Designing an antibody against a Bro-N domain-containing protein

The target is a Bro-N domain-containing protein from Desulfovibrio sp. An276: MLAETVFTDDKQRKVRVFREDNLLLFVARDILSSLDFSQKAINNIGKSFSSVPEEWKRYRIIPTNSGRQTALLVSEAGMFYFLFRSNKPKALGFSKWVAHQVTHYTGADTSNGD

The starting antibody Fv, with each chain numbered sequentially, is: VH: QVQLVQSGAEVKKPGSSVKVSCKASGGTFDDYFISWVRQAPGQGLEWMGWINPYNGNTNYAQKFQGRVIITADESSNTAYMELNSLKSEDTAVYYCAKVSWIVDRTGGRLVLAISDIWGQGTMVTVSS VL: DIVLTQTPLSLPVSLGDQASISCRSSQSLLFFLGLSFLHWYLQKPGQSPKLLIYKASDRASGVPDRFSGSGSGTDFTLKISRVEAEDLGVYFCSQWFFLLPETFGAGTKLELK

Here is the predicted structure of the unmutated complex.
């Protein structure tokens, strides 16, 4: 499954977003990377998101730089639940940025802003 | 069931500050934001800001940026709204309210709305 | 900033009348998947506001079915099929998507003729 879009900002934050039926699904790894989580936390993605309810999580095979791999995706509810319980300094700014992206999402390719 | 109880009415002079408290009883703040809204006599509602009590993050309305400070104290289950440099135009009833997380029917979309759970209101009168 | 314009500002009624209140947004409130982040509140005299309708048309818990919300995009309507005494007060529309600034309409006072 190719990313339907990539949410990008001036600070090079990049979050891959997939659409599945009526859901937007956000790549959990990209959330951790945007918040400066350690490589250990990123390598242990399931544990890092263990507090997020299972109904807001999906495991999907997606294309990556290393080929097709299983990745954890979170719904909009799952993502904001994780962000609201984060003490990372960047969490509020990231939350505002993603909320803005979601409210203006049209399904268009994010490369249109070139 | 959670109830929000606010501090009592205050009379203040122009140029001073007021700090209104909002205490949760019968529960905690943890899974929702607290929003502050005011209403001048005979006027509509005006949003001031919210706080996430879990991590202390806030967001303020542009009109109040620089004059309002919203805080929360986990140990007492109390949120506070402080408004500085008071003017007569700040005479109003000040409300705190619980923000509800509303997930759409698909379970994937999050909508926030101020819930039925409001404090009783705190009248702040600013006069010379 | 999103401006919400309510009409009318005052709505005199007799008990048993149908009432209709409009809220117009300066920008579309229609977001991905057809959701509209437009809510309605009732403030009865001497009370704090209470949520009636969220997402344009969904009734909050315990709200009687004589209240209905409709609309999408920029134009929204709250209807009361048969006004009762406990329905008197000021009705506000509000918009809020989460971390973005919340705004309110100026209010519509529903009052006896």
């Amino acid at each position: 499954m190719l990313a339907e879009t990539v949410f990008t900002d001036d600070k090079q934050r990049k979050v891959r977003v997939f659409r599945e039926d009526n859901l937007l699904l956000f790549v959990a790894r990209d959330i951790l990377s945007s918040l400066d989580f350690s490589q250990k936390a990123i390598n242990n993605i399931g544990k890092s998101f263990s507090s997020v309810p299972e109904e807001w999580k999906r495991y999907r095979i997606i294309p990556t730089n290393s080929g097709r791999q299983t990745a954890l995706l979170v719904s909009e509810a799952g993502m904001f639940y994780f962000l609201f319980r984060s003490n990372k300094p960047k969490a509020l700014g990231f939350s505002k940025w993603v909320a803005h992206q979601v409210t203006h999402y049209t399904g268009a390719d994010t490369s249109n802003g070139d | 069931q959670v109830q929000l109880v606010q501090s009592g009415a205050e009379v203040k002079k122009p140029g001073s500050s007021v700090k209104v408290s909002c205490k949760a009883s019968g529960g905690t703040f943890d899974d929702y934001f607290i929003s502050w809204v005011r209403q001048a006599p005979g006027q509509g509602l005006e949003w001031m800001g919210w706080i996430n009590p879990y991590n202390g993050n806030t967001n303020y309305a542009q009109k109040f940026q620089g004059r309002v400070i919203i805080t929360a104290d986990e140990s007492s289950n109390t949120a506070y709204m402080e408004l500085n440099s008071l003017k007569s135009e700040d005479t109003a009833v000040y409300y705190c309210a619980k923000v509800s997380w509303i997930v759409d029917r698909t379970g994937g979309r999050l909508v926030l709305a101020i819930s039925d759970i409001w404090g009783q209101g705190t009248m702040v009168t600013v006069s010379s | 900033d999103i401006v919400l314009t309510q009409t009318p500002l005052s709505l005199p009624v007799s008990l048993g009348d149908q009432a209709s209140i409009s809220c117009r947004s300066s920008q579309s409130l229609l977001f991905f998947l057809g959701l509209s982040f437009l809510h309605w509140y009732l403030q009865k005299p001497g009370q704090s506001p209470k949520l009636l309708i969220y997402k344009a048309s969904d009734r909050a818990s315990g709200v009687p079915d004589r209240f209905s919300g409709s609309g999408s995009g920029t134009d929204f309507t709250l209807k009361i099929s048969r006004v009762e005494a406990e329905d008197l007060g000021v009705y506000f529309c509000s918009q809020w998507f989460f971390l973005l600034p919340e705004t309110f309409g100026a209010g519509t006072k529903l009052e006896l003729k």

All structures and effects here are computed, by comparing predicted interfaces, and none is measured.

The first step is heavy R109→Y / light F31→P. The arginine forms a salt bridge with target E76, and the phenylalanine rests against target T103. Predicted binding stays about where it was, so the starting design remains the parent. Y109 lies against target N22 and L23 and hydrogen-bonds to the N22 backbone, while P31 makes no lasting contact. Gains and losses may simply cancel.

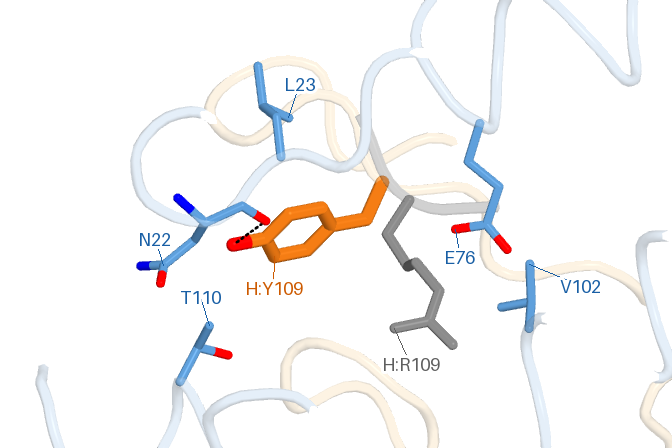
Heavy R109→Y near target N22, L23 and E76, with the old side chain gray, the new one orange and target residues blue. These views use one predicted model apiece and draw its polar contacts as dashes; the discussion ignores those that don't recur across predictions.

Next is heavy W101→F / light F32→R. The tryptophan touches target Y81 and F84, and the phenylalanine target R19, L24 and Y105. The variant is the stronger predicted binder and becomes the parent. F101 retains F84. R32 retains L24 and adds a salt bridge to target E76 and a hydrogen bond to the target V102 backbone. A long, positive side chain plausibly suits this acidic spot, though either change could be responsible.

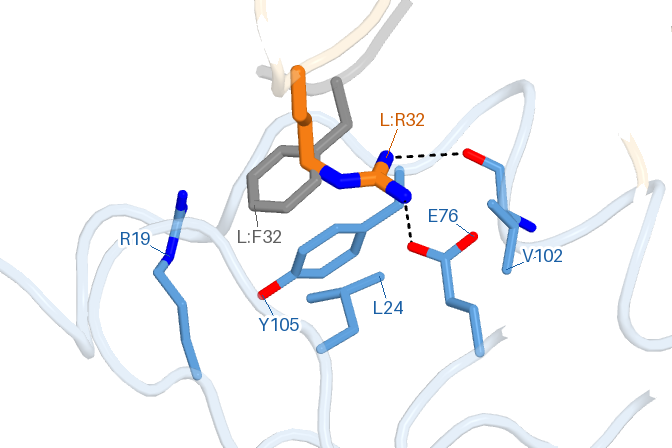
Light F32→R among target R19, L24, E76, V102 and Y105.

In heavy D30→N / N52→L / T106→S, the central residue is N52, which hydrogen-bonds to the backbone of target F84. D30 grazes target R85, and T106 grazes target L23, E55, W56 and R58. Of parent and variant, the better predicted binder is the parent. N30 stays marginal, and S106 has no steady partner. L52 touches F84 but cannot donate a side-chain hydrogen bond, and heavy N55 loses its bond to target S86. Disturbing these backbone bonds is a likely cost, even though heavy N57 picks up similar ones.

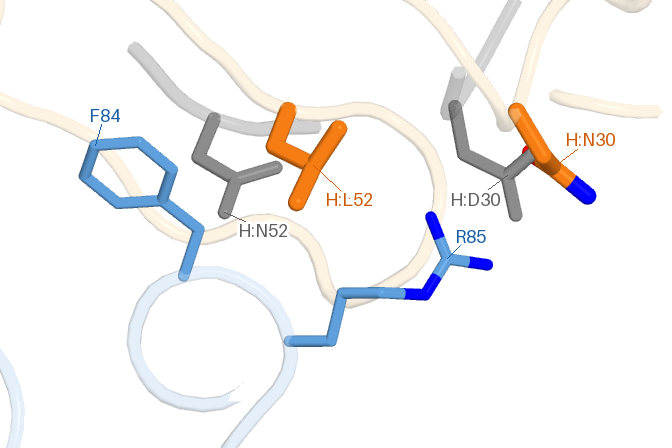
Heavy N52→L and D30→N beside target F84 and R85.

Heavy D31→N / light F31→Y alters a salt bridge to target R85 and a contact with target T103, respectively. Against the parent, the pair is predicted to bind worse and is dropped. Light Y31 hydrogen-bonds to target E76 and meets V102 and T103, but heavy N31 gives up the salt bridge for contact with target F84. Light F97, F98 and L99 also shed contacts. The lost charge pair or the looser packing may outweigh the new bond.

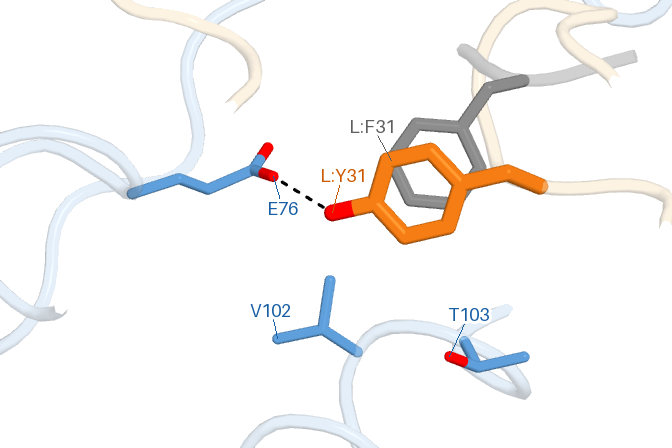
Light F31→Y with target E76, V102 and T103.

Heavy T106→R / R109→S changes two residues that only brush the target in this parent, R109 near N22 and E76. Modelled binding holds about level, and the parent stays. R106 finds no steady partner, and S109 skims target L23 and E76. Neither position seems to carry much load.

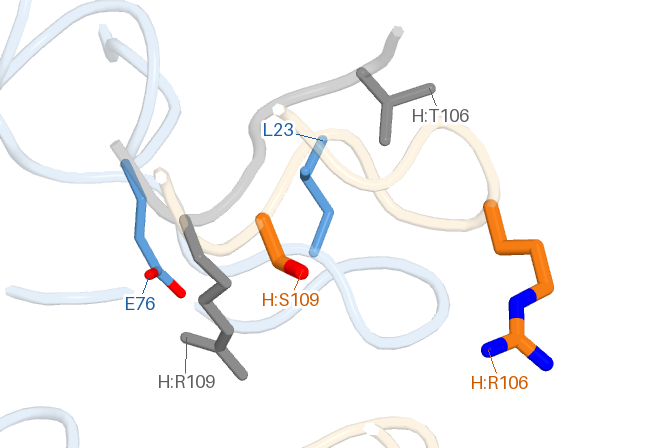
Heavy R109→S and T106→R near target L23 and E76, with the old binder laid onto the new pose.

Now take heavy N57→M / heavy L110→F / light L99→F. N57 touches target L92, L110 touches target A77, F80, Y81 and F84, and L99 touches target F80, F84, S95, K96 and A99. This variant is the stronger binder in the prediction, and all three changes go forward. F99 trades A99 for L92, while F110 lies against target E76 and F80 and bonds to E76 through its own backbone. M57 makes only glancing contacts. The rings probably cover the hydrophobic face around F80 better than leucines do, but their shares cannot be separated.

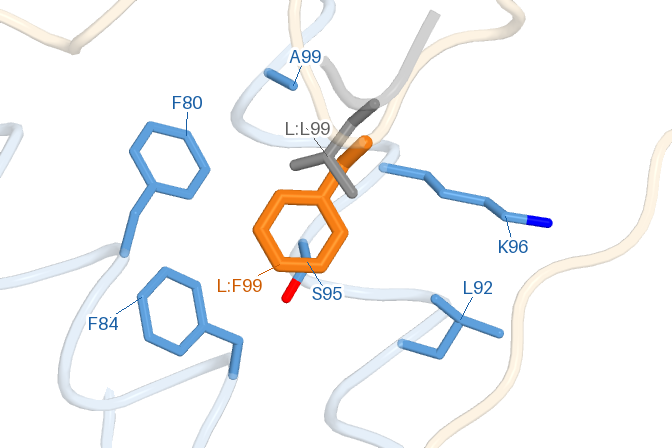
Light L99→F with target F80, F84, L92, S95, K96 and A99.

Heavy N59→Y / light F99→W enlarges two side chains. N59 touches target L92 and hydrogen-bonds to target K96, and F99 spans target F80, F84, L92, S95 and K96. The prediction favors the parent as the better binder. W99 keeps those neighbors and adds target A99, but Y59 hardly reaches K96, and the backbone of heavy G107 loses its hydrogen bond to target S75. Extra bulk apparently does not repay the lost bonds.

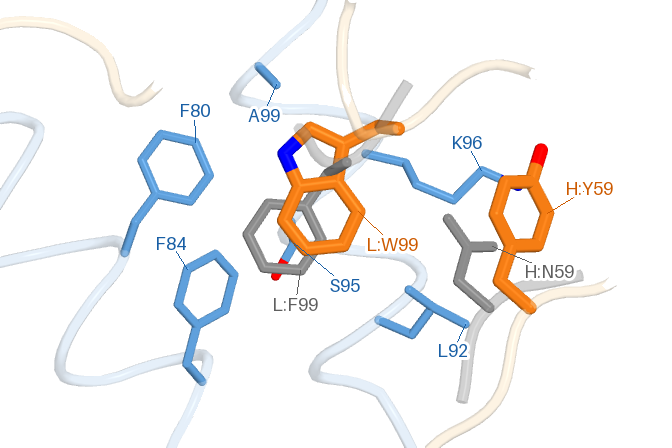
Light F99→W and heavy N59→Y around target F80, F84, L92 and K96.

The next step is heavy N52→L / heavy N55→Y / light F97→W. Both asparagines hydrogen-bond to the target backbone at F84, N55 also at S86, and F97 sits against target A99 and T103. Relative to the parent, the variant is predicted to bind far worse and is discarded. It cannot be placed reliably on the target, so its contacts are unknown. Removing both amides is a plausible cause, consistent with the earlier N52→L variant, though the tryptophan may contribute.

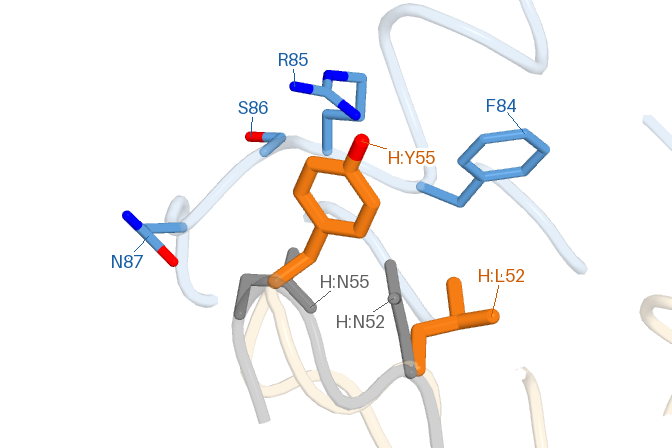
Heavy N55→Y and N52→L near target F84, R85, S86 and N87, with the variant laid onto the earlier design's pose.

Heavy G107→R / heavy F110→L / light F99→L replaces the glycine bonded to target S75 and restores leucine at both rings beside target F80. Predicted binding falls steeply, and the parent is kept. L110 loses target E76, L99 loses target L92, and R107 only skims the surface. Heavy G108 and R109 gain hydrogen bonds, evidently to little avail. The result fits a preference for the rings, but replacing a flexible glycine could also hurt.

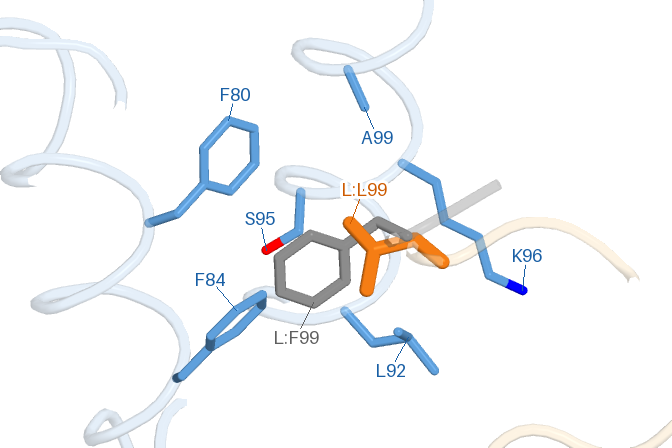
Light F99→L with target F80, F84, L92, S95 and K96.

In light L33→Y / F99→Y, the leucine contacts target N22 and the phenylalanine covers the patch around target F80 and L92. The variant is modelled as the weaker binder and is set aside. Y33 only brushes target N22 and L24. Y99 keeps the patch and adds target A99, but heavy F110 loses F80. The added hydroxyl finds no hydrogen-bond partner on the target and may be unwelcome in such oily surroundings.

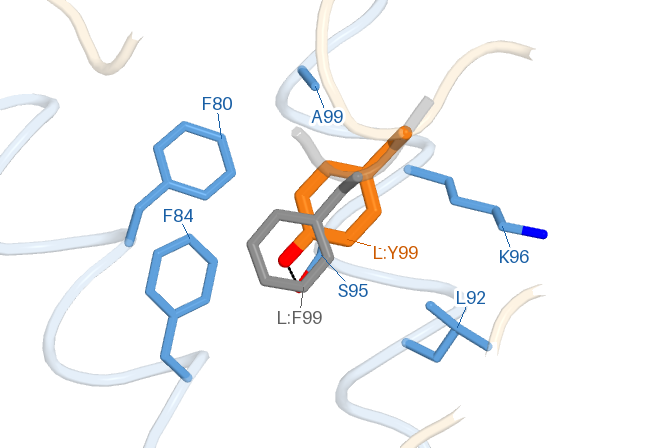
Light F99→Y with target F80, F84, L92, K96 and A99.

Consider heavy F110→P / light R32→K. F110 bonds to target E76 through its backbone. R32 forms a salt bridge with E76, touches target L24 and hydrogen-bonds to the target N22 backbone. The parent is by far the better predicted binder. Proline still touches E76 and F80 but, lacking a backbone NH, loses the bond. K32 turns to a salt bridge with target D109, close to the like charge of target R19. Keeping the charge evidently need not keep the partners, and either change could explain the drop.

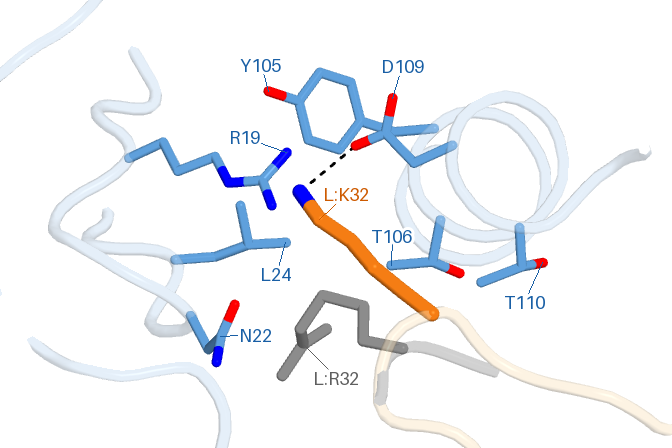
Light R32→K with target R19, N22, L24, D109 and T110.

Heavy F110→Y / light F97→H makes two rings more polar, the first lying against target E76 and F80, the second against target A99 and T103. The variant is expected to bind much worse than the parent, which stays. H97 keeps its neighbors. Y110 keeps the backbone bond but loses its packing, and the heavy G107 bond to target S75 disappears. These sites probably prefer nonpolar rings.

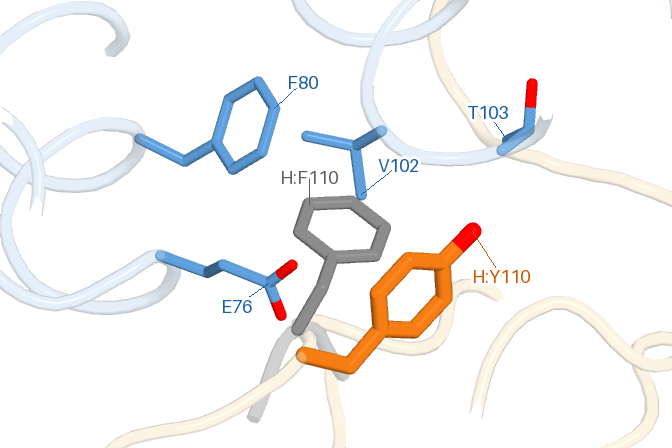
Heavy F110→Y near target E76, F80, V102 and T103.

In heavy Y54→L / light F31→Y, the tyrosine leans on target R85 and the phenylalanine on target V102. Predicted binding goes up, and this variant becomes the parent. L54 has little contact with R85, while Y31 hydrogen-bonds to target E76 and lies against E76, V102 and T103. That hydroxyl is an appealing explanation, yet it made the same bond in the weaker heavy D31→N variant. Its value may depend on the accompanying change or the parent.

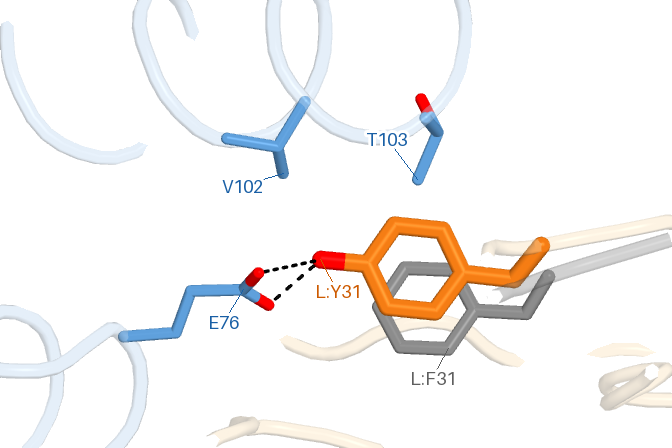
Light F31→Y beside target E76, V102 and T103.

Heavy T106→R / G108→E starts from a threonine with no lasting contact and a glycine that skims target L23, S75, E76 and A77. The variant is predicted to be neither stronger nor weaker, so the parent stands. R106 remains peripheral. E108 forms a salt bridge with target R58, hydrogen-bonds to S75 and A77, and touches L23 and W56. Meanwhile heavy V103 loses target W56 and heavy G107 loses S75, so the glutamate may largely replace existing contacts.

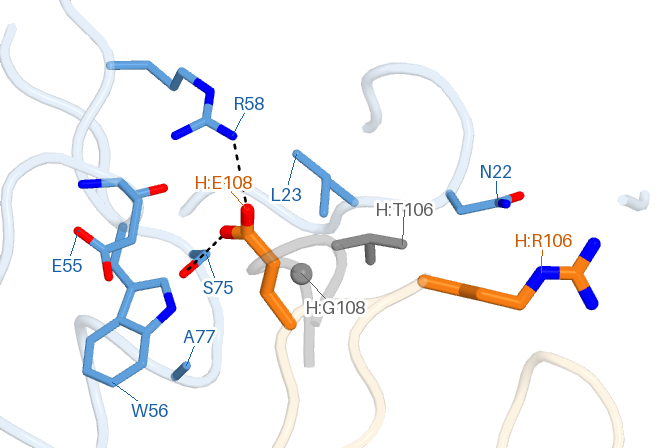
Heavy G108→E and T106→R near target L23, W56, R58, S75 and A77.

Heavy F33→Y / light F99→P changes two rings that touch target F84, with F99 also reaching F80 and L92. The parent is much the better binder in the model and is retained. P99 loses F80 and L92. Y33 hydrogen-bonds to the F84 backbone, but heavy N55 loses its own bond there. The likely costs are an uncovered hydrophobic patch and competition for the backbone.

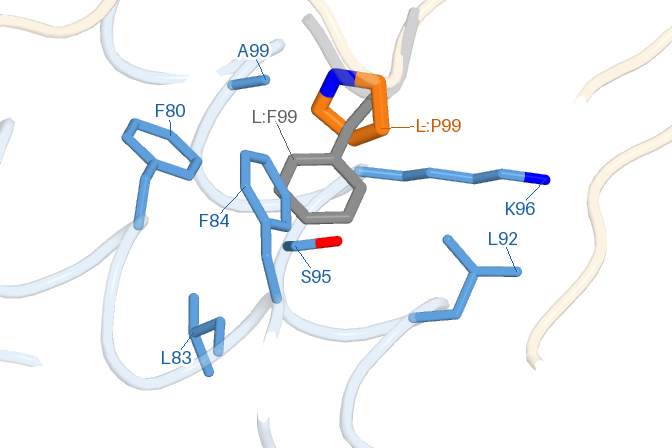
Light F99→P with target F80, L83, F84, L92, S95 and K96.

The best design overall carries heavy Y54→L / N57→M / W101→F / L110→F and light F31→Y / F32→R / L99→F. It has a confidently modelled interface and is predicted to bind far better than the start. Its sequence is: VH: QVQLVQSGAEVKKPGSSVKVSCKASGGTFDDYFISWVRQAPGQGLEWMGWINPLNGMTNYAQKFQGRVIITADESSNTAYMELNSLKSEDTAVYYCAKVSFIVDRTGGRFVLAISDIWGQGTMVTVSS VL: DIVLTQTPLSLPVSLGDQASISCRSSQSLLYRLGLSFLHWYLQKPGQSPKLLIYKASDRASGVPDRFSGSGSGTDFTLKISRVEAEDLGVYFCSQWFFFLPETFGAGTKLELK

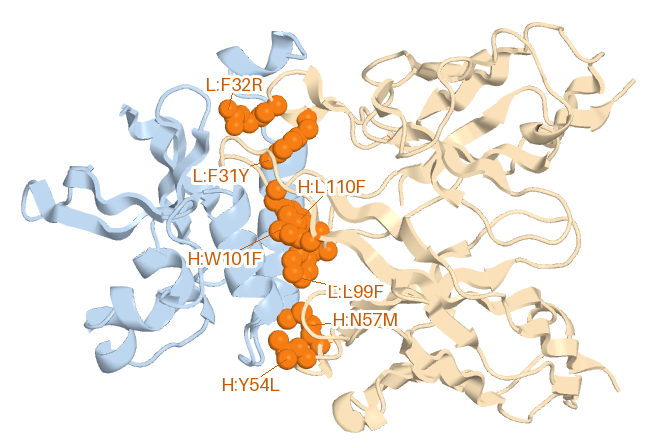
The whole final complex, with the target pale blue, the binder pale orange and side chains that differ from the start as orange spheres.

The predictions favor nonpolar cover for the target's helical face at F80, F84, L92, A99 and T103. Phenylalanine fits at heavy 33 and 110 and light 97 and 99, with heavy W50 and M57 against L92. Around that core, they favor well-placed polar groups: heavy N52 and N55 for the target backbone at F84 and S86, heavy N59 for target K96, heavy G107 for target S75, and light R32 and, in this design, Y31 for target E76. Heavy 106 and 109 appear tolerant.

Since every step combines changes, these preferences are inferences. The predictions argue against shrinking, enlarging or adding polarity to the core phenylalanines, replacing those asparagines with bulky side chains, treating lysine as a stand-in for light R32, and adding contacts that displace ones already there.